Client: What is the target?

Consultant: It is an SCP2 sterol-binding domain-containing protein from Amphritea sp., or possibly one domain of it.

Target sequence: MSDTQAMFEEMVGRFSSSAANGLDAVFQYKLDEGDAYFAAISEGDCTLGKGEHDDPSVVLLMDNQTFSEVLSGEANGMQAFMSGKIRAEGDIMLATRLETLFPVG

Client: Where on it does this nanobody sit?

Starting sequence: EVQLVESGGGLVQAGGSLRLSCAASGSTFSSNLSRWYRQAPGKQRELVASIINNGVRYYVDSVKGRFTISRDNAENTLYLQMNSLKPEDTAVYYCWDQESFWTPVDYWGQGTQVTVSS

This is the structural model for those sequences.
Amino acid sequence: MSDTQAMFEEMVGRFSSSAANGLDAVFQYKLDEGDAYFAAISEGDCTLGKGEHDDPSVVLLMDNQTFSEVLSGEANGMQAFMSGKIRAEGDIMLATRLETLFPVG
Amino acid sequence: EVQLVESGGGLVQAGGSLRLSCAASGSTFSSNLSRWYRQAPGKQRELVASIINNGVRYYVDSVKGRFTISRDNAENTLYLQMNSLKPEDTAVYYCWDQESFWTPVDYWGQGTQVTVSS
């Protein structure tokens, strides 16, 4: 299991079904290096997929350090989005929900 | 095609104020995220402030409390109110916007010079 895959598994393990509250969405992650992953939220559940989803709701682009720092809580995810360390394409308002969907601890 | 046009730059004494404007030329576009950047001589372009369409704002530390980003949706105009200006604020200021929902295109203005004299 790659370090990147382990980080995505940890992120998905943090998923808050109560914060999702009926959300159906696919969050596609693309890091500068390594495989792409996506988190598919449906019916209060979140599943991790590897690769590129055919119909993502939003695509999140960031370097690997940014992803690691946000996952660890060393960087604030909303501030990373607002500052441009995380680029969102598609339904970019979904990026504002990441902190509640995948809280840091 | 959308073009962003900045205005309001100029020469000002330290401690002074300027208000920058950025208007979309020739059309209205749907914007979810807008930013101001600046580039001082010999330096890389850096973020100054951001605003999303729900009103959340972000500022880099060096301008917090002095600069205010705002957007007038009726006029489709982005503003940067710059107060308590310092010589280190001297730069070309650029507005930036990401309009397209699924074919993301970044729009940049041409830049407006701000010069703060001591």
């Amino acid at each position: 299991m790659s370090d990147t895959q382990a980080m995505f598994e940890e992120m998905v393990g943090r998923f808050s079904s109560s914060a999702a509250n009926g959300l159906d969405a696919v969050f596609q992650y693309k890091l500068d290096e390594g495989d792409a992953y996506f988190a598919a939220i449906s019916e209060g559940d979140c599943t991790l997929g590897k690769g590129e989803h055919d119909d993502p709701s939003v695509v999140l682009l960031m370097d690997n350090q940014t992803f690691s720092e946000v996952l660890s809580g060393e960087a604030n995810g909303m501030q990373a989005f607002m500052s441009g360390k995380i680029r969102a394409e598609g339904d970019i308002m979904l990026a504002t929900r990441l902190e509640t969907l995948f809280p840091v601890g | 095609e959308v073009q962003l046009v900045e205005s309001g730059g100029g020469l000002v004494q330290a401690g002074g104020s300027l208000r920058l404007s950025c208007a979309a030329s020739g059309s209205t576009f749907s914007s979810n995220l807008s930013r101001w950047y600046r580039q001082a001589p010999g330096k890389q372009r850096e973020l100054v402030a951001s605003i999303i369409n729900n009103g959340v704002r972000y500022y880099v530390d060096s301008v917090k409390g002095r600069f205010t980003i705002s957007r007038d949706n009726a006029e489709n105009t982005l503003y940067l109110q710059m107060n308590s200006l310092k010589p280190e604020d001297t730069a070309v200021y650029y507005c930036w916007d990401q309009e397209s929902f699924w074919t993301p295109v970044d729009y940049w203005g041409q830049g407006t010079q701000v010069t703060v004299s001591s």

Consultant: The site spans the target's helical residues Met78, Phe81, Met82, Ser83, Ile92, Met93 and Thr96, a strand from Arg87 to Glu89, and loop residues including Asp55, Pro56, Gly90 and Asp91. Numbering is sequential along each chain and follows no antibody scheme. All structures and outcomes here are computed predictions, unchecked by experiment. Each step is compared with the baseline, the best design so far.

Client: The first step pairs N53D and Y58H in CDR2. Asn53 grazes the target's Met93, and Tyr58 rests on its Met82 and Ser83. Is predicted affinity enhanced?

Consultant: No, comparable, so the baseline stays. Asp53 has no stable contact, His58 keeps the same partners, and the binder's Leu33 meets the target's Met82. A smaller ring seems adequate at 58.

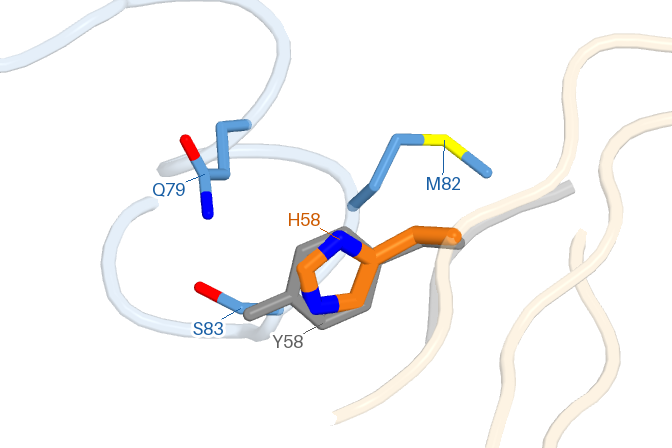
Y58H beside target Gln79, Met82 and Ser83, with the old side chain gray, the new one orange and target residues blue. Throughout, dashed lines are the polar contacts of just the one model drawn; a bond that most other predictions lack is treated as absent in the text.

Client: Say we put W102K into CDR3, where Trp102 lies against the target's Pro56, Ser57, Val58, Glu89 and Gly90. Gain, loss or no real change?

Consultant: A predicted gain, and W102K enters the baseline. Lys102 has no lasting contact, so the contacts don't explain it. A flexible, positive side chain may suit this acidic neighbourhood better than a bulky ring.

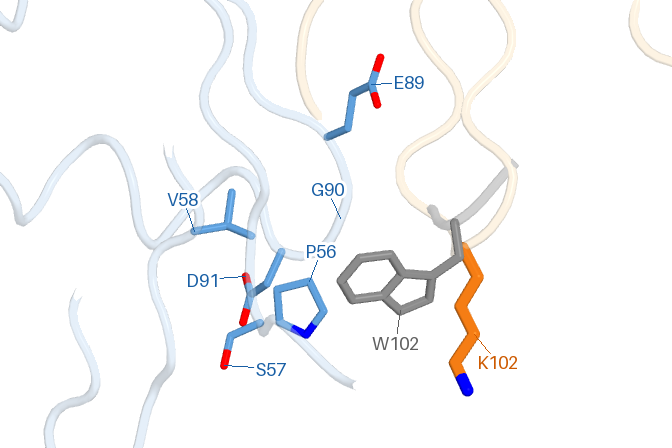
W102K with target Pro56, Ser57, Val58, Glu89, Gly90 and Asp91.

Client: Arg57 in CDR2 only brushes the target's Met82. Is R57T tighter or looser?

Consultant: Neither, as modelled, and the baseline stands. Thr57 brushes Met82 too, while the binder's Val56 loses contact with it. Arginine's length and charge seem to contribute little here.

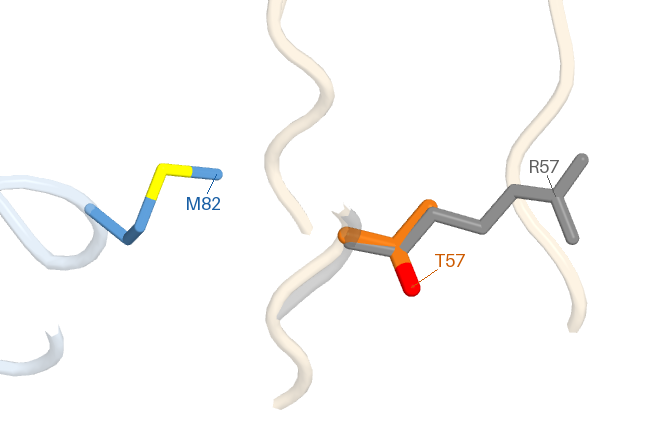
R57T near target Met82.

Client: Asp106 in CDR3 forms a salt bridge with the target's Arg87. Would D106E be a gain or a loss?

Consultant: A large predicted loss, so Asp106 stays. Glu106 makes no steady contact. The charge is the same, but the extra methylene probably fits the available geometry poorly.

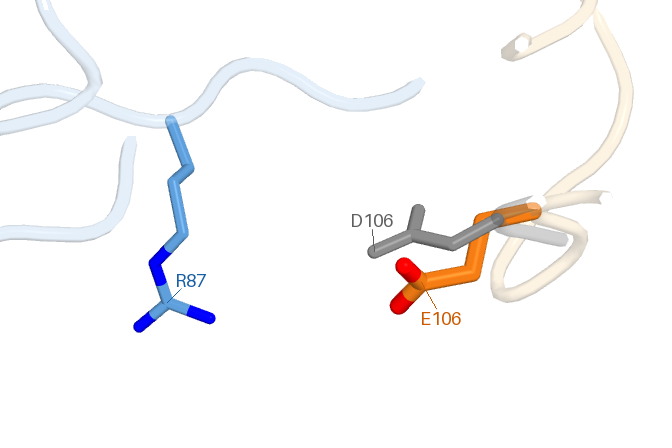
D106E beside target Arg87.

Client: Gly55 in CDR2 has no regular partner on the target. Does G55D enhance affinity?

Consultant: No, the prediction is comparable, and it is set aside. The new aspartate also finds no partner. The binder's Ile52 gains the target's Met93, while its Asn32, Asn54 and Val56 lose the target's Ile92, Met93 and Met78, respectively. The loops apparently rearrange at little net cost.

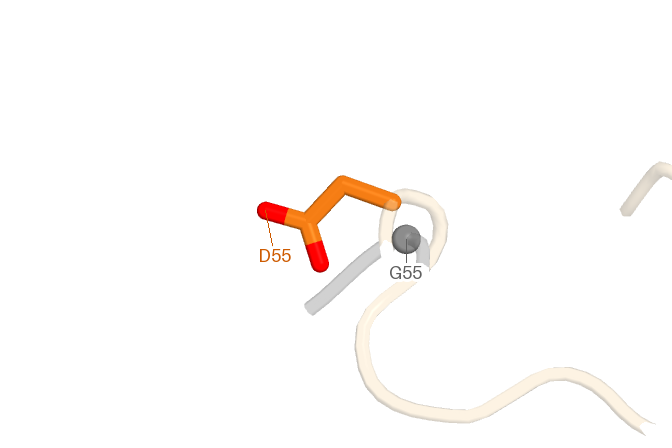
G55D, with no target residue close enough to draw.

Client: Ser50 in CDR2 sits against the target's Met82 and hydrogen-bonds to its backbone. Say we make S50V: gain, loss or no real change?

Consultant: A large computed loss, so serine stays. The variant cannot be placed confidently on the target. Valine lacks the hydroxyl for that hydrogen bond, and its branching may crowd a close fit.

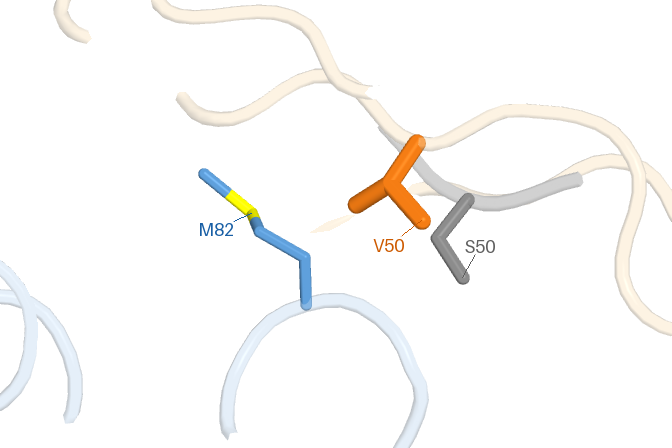
S50V beside target Met82.

Client: Pro104 in CDR3 leans on the target's Glu89. Is P104G tighter or looser?

Consultant: Tighter in the prediction, and it joins W102K in the baseline. Gly104 only skims the target's Arg87 and Glu89, but the binder's Phe101 gains a backbone-to-backbone hydrogen bond with target Gly90, and its Ile52 reaches target Met93. Removing the rigid proline probably lets CDR3 settle along the strand.

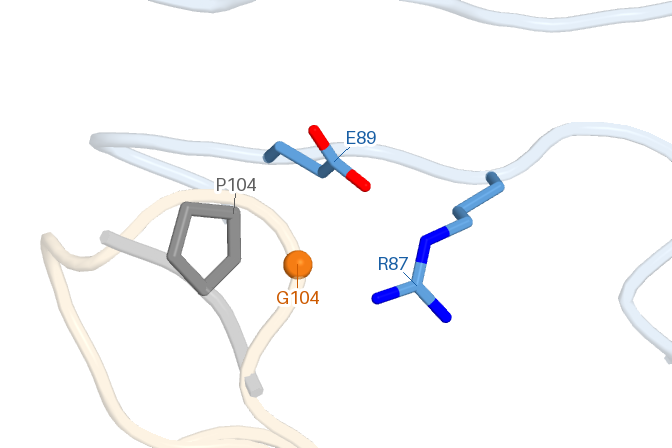
P104G with target Arg87 and Glu89.

Client: On this baseline, Asp106 still pairs with the target's Arg87. Would D106E now be a gain or a loss?

Consultant: A large predicted loss, and it is dropped. Glu106 does keep the salt bridge, but the binder's Phe101 loses its bond to target Gly90, and its Ile52 leaves target Phe81 and Met93. Accommodating the longer side chain may displace the rest of the interface.

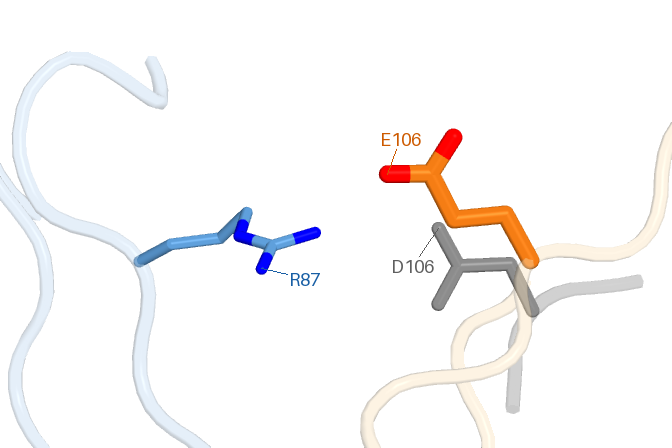
D106E next to target Arg87.

Client: Phe101 in CDR3 has that backbone bond to the target's Gly90 and also touches its Asp91. Does F101T enhance affinity?

Consultant: No, computed affinity is comparable, so the baseline is unchanged. Thr101 keeps the backbone bond and gives up Asp91. The binder's Gln98 now contacts target Ile92, and its Lys102 forms a salt bridge with target Asp55. The backbone seems to matter more here than the ring.

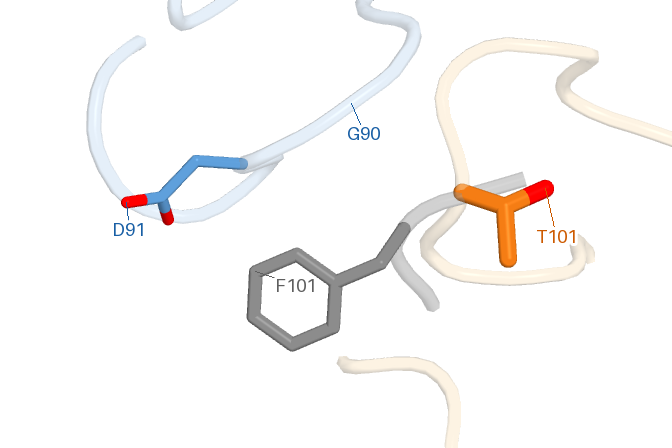
F101T with target Gly90 and Asp91.

Client: Say we combine F101T with N53G, where Asn53 now rests on the target's Met93. Gain, loss or no real change?

Consultant: A predicted gain, and both replacements are carried forward. Gly53 only grazes Met93. Thr101 keeps its bond to target Gly90, the new Gln98 and Lys102 contacts recur, and the binder's Ile52 reaches target Thr96. Since F101T alone is neutral, glycine may help by letting CDR2 adjust, though it could depend on the pairing.

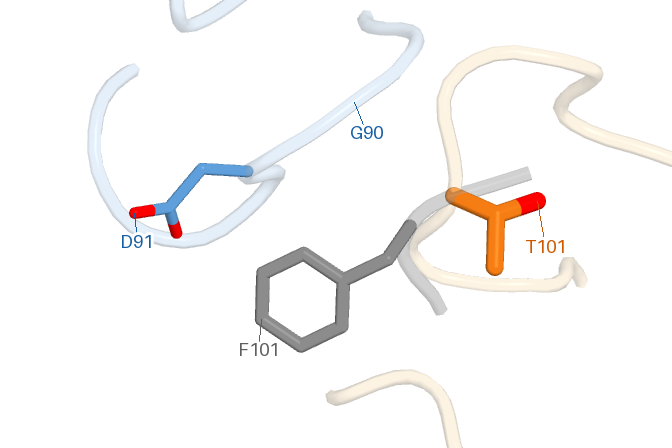
F101T, from the paired replacement, with target Gly90 and Asp91.

Client: Take R57T with D106E. Arg57 still brushes the target's Met82, and Asp106 bridges to its Arg87. Tighter or looser?

Consultant: Looser, as modelled, so neither is kept. Thr57 retains the light touch, but Glu106 loses the bridge, and a backbone hydrogen bond from the binder's Gly104 to Arg87 disappears. The earlier single replacements point to D106E as the likely cause.

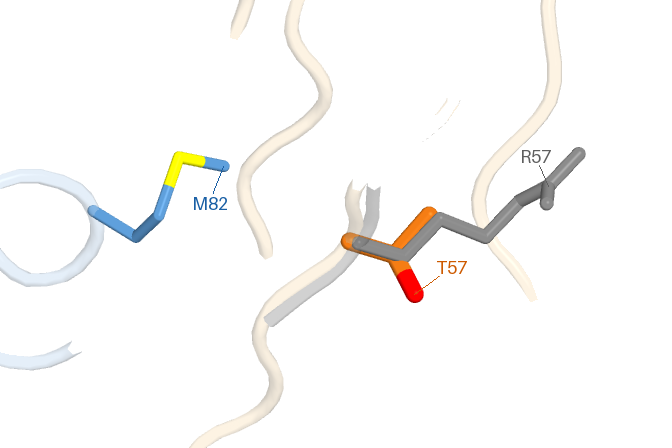
R57T, from the paired replacement, near target Met82.

Client: In CDR3, Ser100 hydrogen-bonds to the backbone of the target's Gly90 and Ile92, and Gly104 bonds to its Arg87. Would S100Q with G104Y be a gain or a loss?

Consultant: A large predicted loss, and both are discarded. Gln100 lies against target Ile92, and Tyr104 against target Glu89 and Gly90, but those hydrogen bonds vanish. Contact with Ile92 also passes from the binder's Gln98 to its Ile52. Bulk probably disrupts the loop's close approach, though either replacement could be responsible.

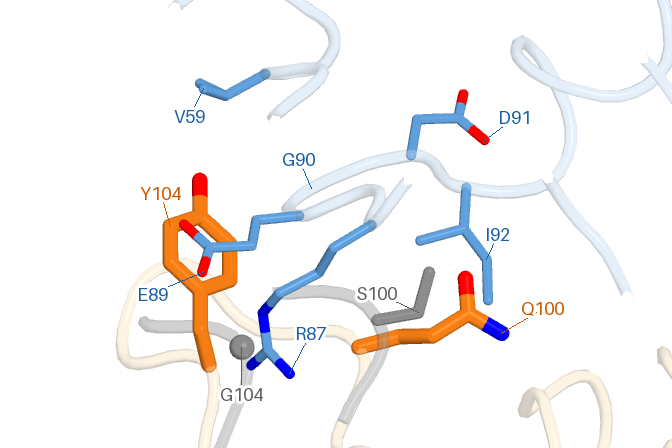
S100Q and G104Y with target Val59, Arg87, Glu89, Gly90, Asp91 and Ile92.

Client: Does D106E by itself enhance affinity on this baseline, where Asp106 pairs with the target's Arg87?

Consultant: No, predicted affinity is diminished, and Asp106 remains. Both the salt bridge and the bond from the binder's Gly104 to Arg87 are lost, just as with R57T present. Aspartate's shorter reach appears to suit the way this loop lies.

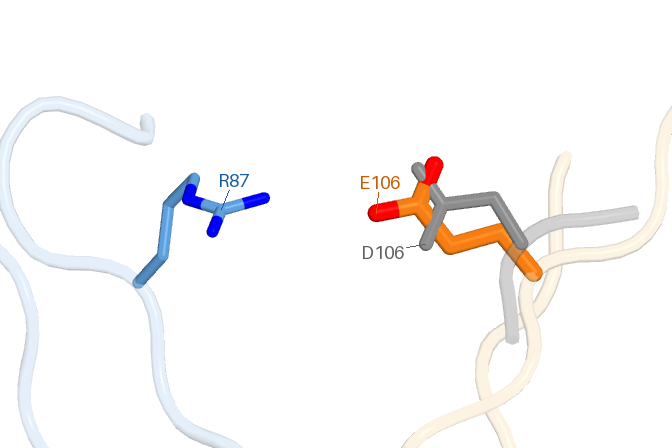
D106E alone, beside target Arg87.

Client: Say we make only R57T, with Arg57 still at the fringe of the target's Met82. Gain, loss or no real change?

Consultant: No real change is predicted, and the baseline holds. Thr57 has the same faint contact, which suggests a peripheral position.

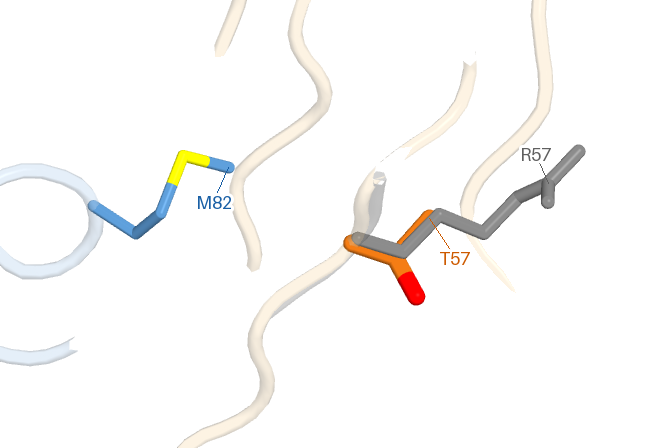
R57T alone, near target Met82.

Client: Ser31 in CDR1 skims the target's Ile92, and Val56 in CDR2 rests on its Met78. Is S31N with V56I tighter or looser?

Consultant: Neither in the prediction, so they are not adopted. Asn31 skims target Met93, and Ile56 shifts to target Met82 and Thr96. The binder's Arg35 gains hydrogen bonds to the backbone of target Phe81 and Met82, and its Ile52 touches target Ile92. These added contacts bring no evident benefit.

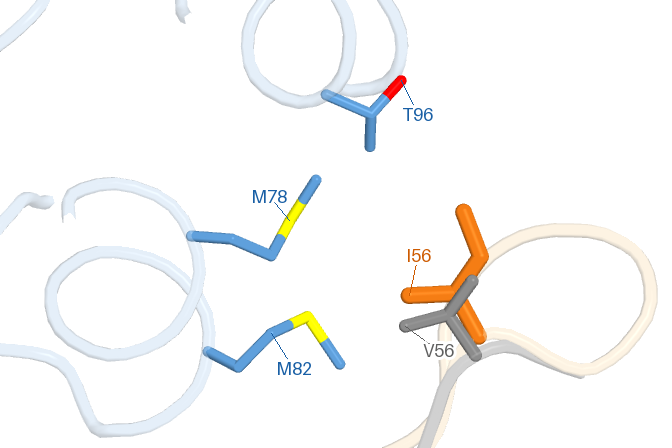
V56I with target Met78, Met82 and Thr96.

Client: Leu33 in CDR1 nestles against the target's Phe81 and Met82. Would L33V be a gain or a loss?

Consultant: A large computed loss, so leucine stays. Val33 touches target Ile92 instead, and the binder's Ile52 loses target Thr96. Valine is also hydrophobic, but probably too short to fill the space against the helix.

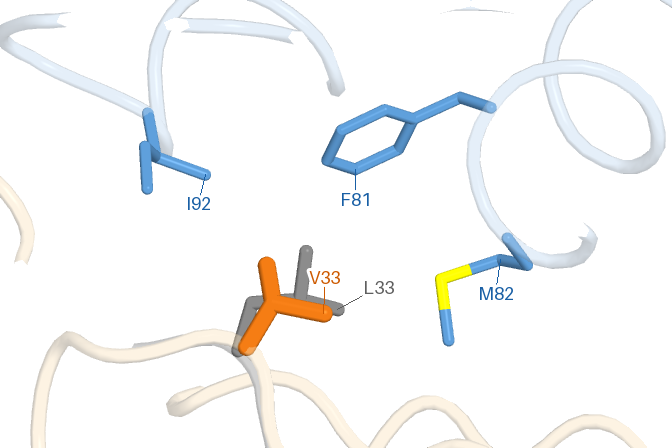
L33V with target Phe81, Met82 and Ile92.

Client: Gln98 in CDR3 hydrogen-bonds to the backbone of the target's Ala88 and contacts its Ile92. Does Q98W enhance affinity?

Consultant: No, predicted affinity is greatly diminished, and Gln98 stays. No reliable binding arrangement emerges. A large, rigid indole probably cannot fit where the slim amide reaches the strand.

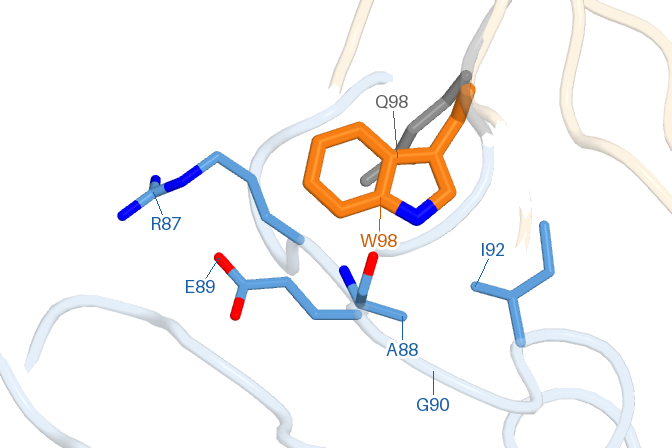
Q98W with target Arg87, Ala88, Glu89, Gly90 and Ile92.

Client: Say we pair S50N with D106G. Ser50 bonds to the backbone of the target's Met82, and Asp106 bridges to its Arg87. Gain, loss or no real change?

Consultant: A large predicted loss, and neither is kept. The complex has no trustworthy placement. Asparagine may be too large at 50, and glycine cannot form a salt bridge, but their effects can't be separated.

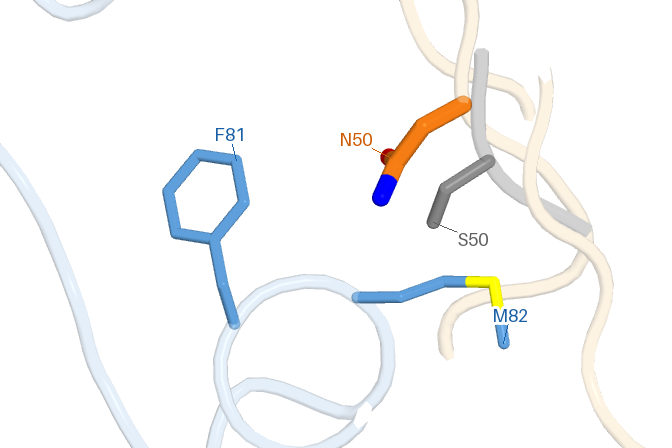
S50N with target Phe81 and Met82.

Client: Val56 in CDR2 still rests on the target's Met78. Is V56P tighter or looser?

Consultant: Looser, as modelled, so valine stays. Pro56 moves to target Met82. Ile56 also leaves Met78, in a pair with no predicted penalty, so proline's constraint on the backbone is the likelier cause.

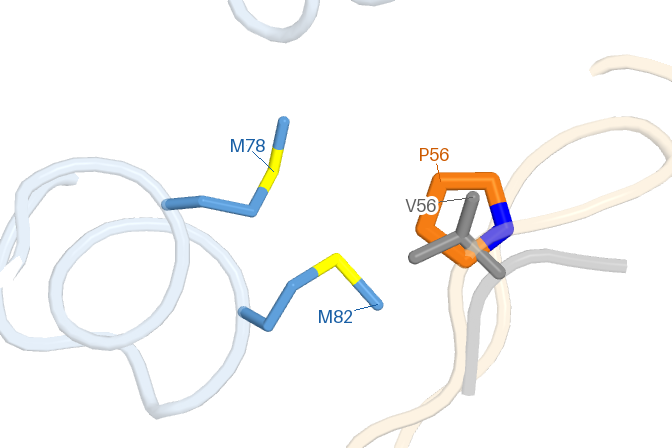
V56P with target Met78 and Met82.

Client: Which design is best overall?

Consultant: The one carrying N53G, F101T, W102K and P104G. It is predicted to bind far better than the starting nanobody, with a confidently modelled interface.

Final sequence: EVQLVESGGGLVQAGGSLRLSCAASGSTFSSNLSRWYRQAPGKQRELVASIIGNGVRYYVDSVKGRFTISRDNAENTLYLQMNSLKPEDTAVYYCWDQESTKTGVDYWGQGTQVTVSS

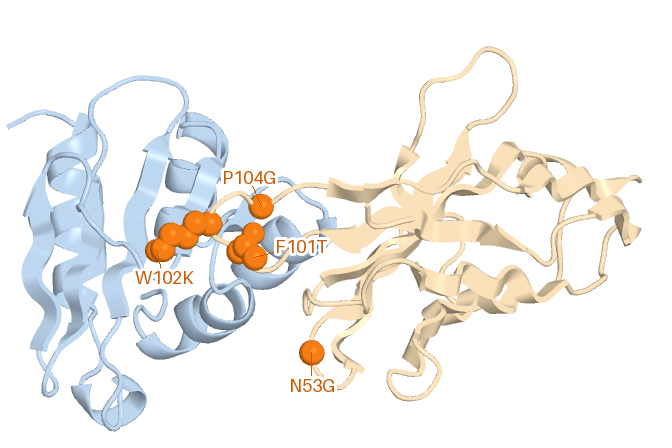
The whole final complex, with the target pale blue, the binder pale orange and side chains that differ from the start as orange spheres.

Client: What does this target want from a binder?

Consultant: The predictions favor hydrophobic cover for its helices and a close, polar fit along its strand. On the helices, the binder's Leu33 covers target Phe81 and Met82, and its Ile52 spans those along with Met93 and Thr96. Binder position 50 prefers a small hydroxyl side chain that bonds to the backbone of target Met82.

Along the strand and its neighbouring loop, they favor the binder's Gln98 and Ser100 for hydrogen bonds to the target's backbone, flexible glycine at 104, and aspartate at 106 facing target Arg87. The binder's backbone at 101 pairs with target Gly90, and lysine at 102 can reach target Asp55. Glycine at 53 is favored in combination with Thr101. Binder positions 31, 55, 57 and 58 tolerate the replacements tried.

The predictions argue against valine at binder positions 33 or 50, proline at 56 or 104, tryptophan at 98 or 102, enlarging 100 and 104 together, and glutamate at 106. Side-chain length and loop fit appear to count for more here than added contacts.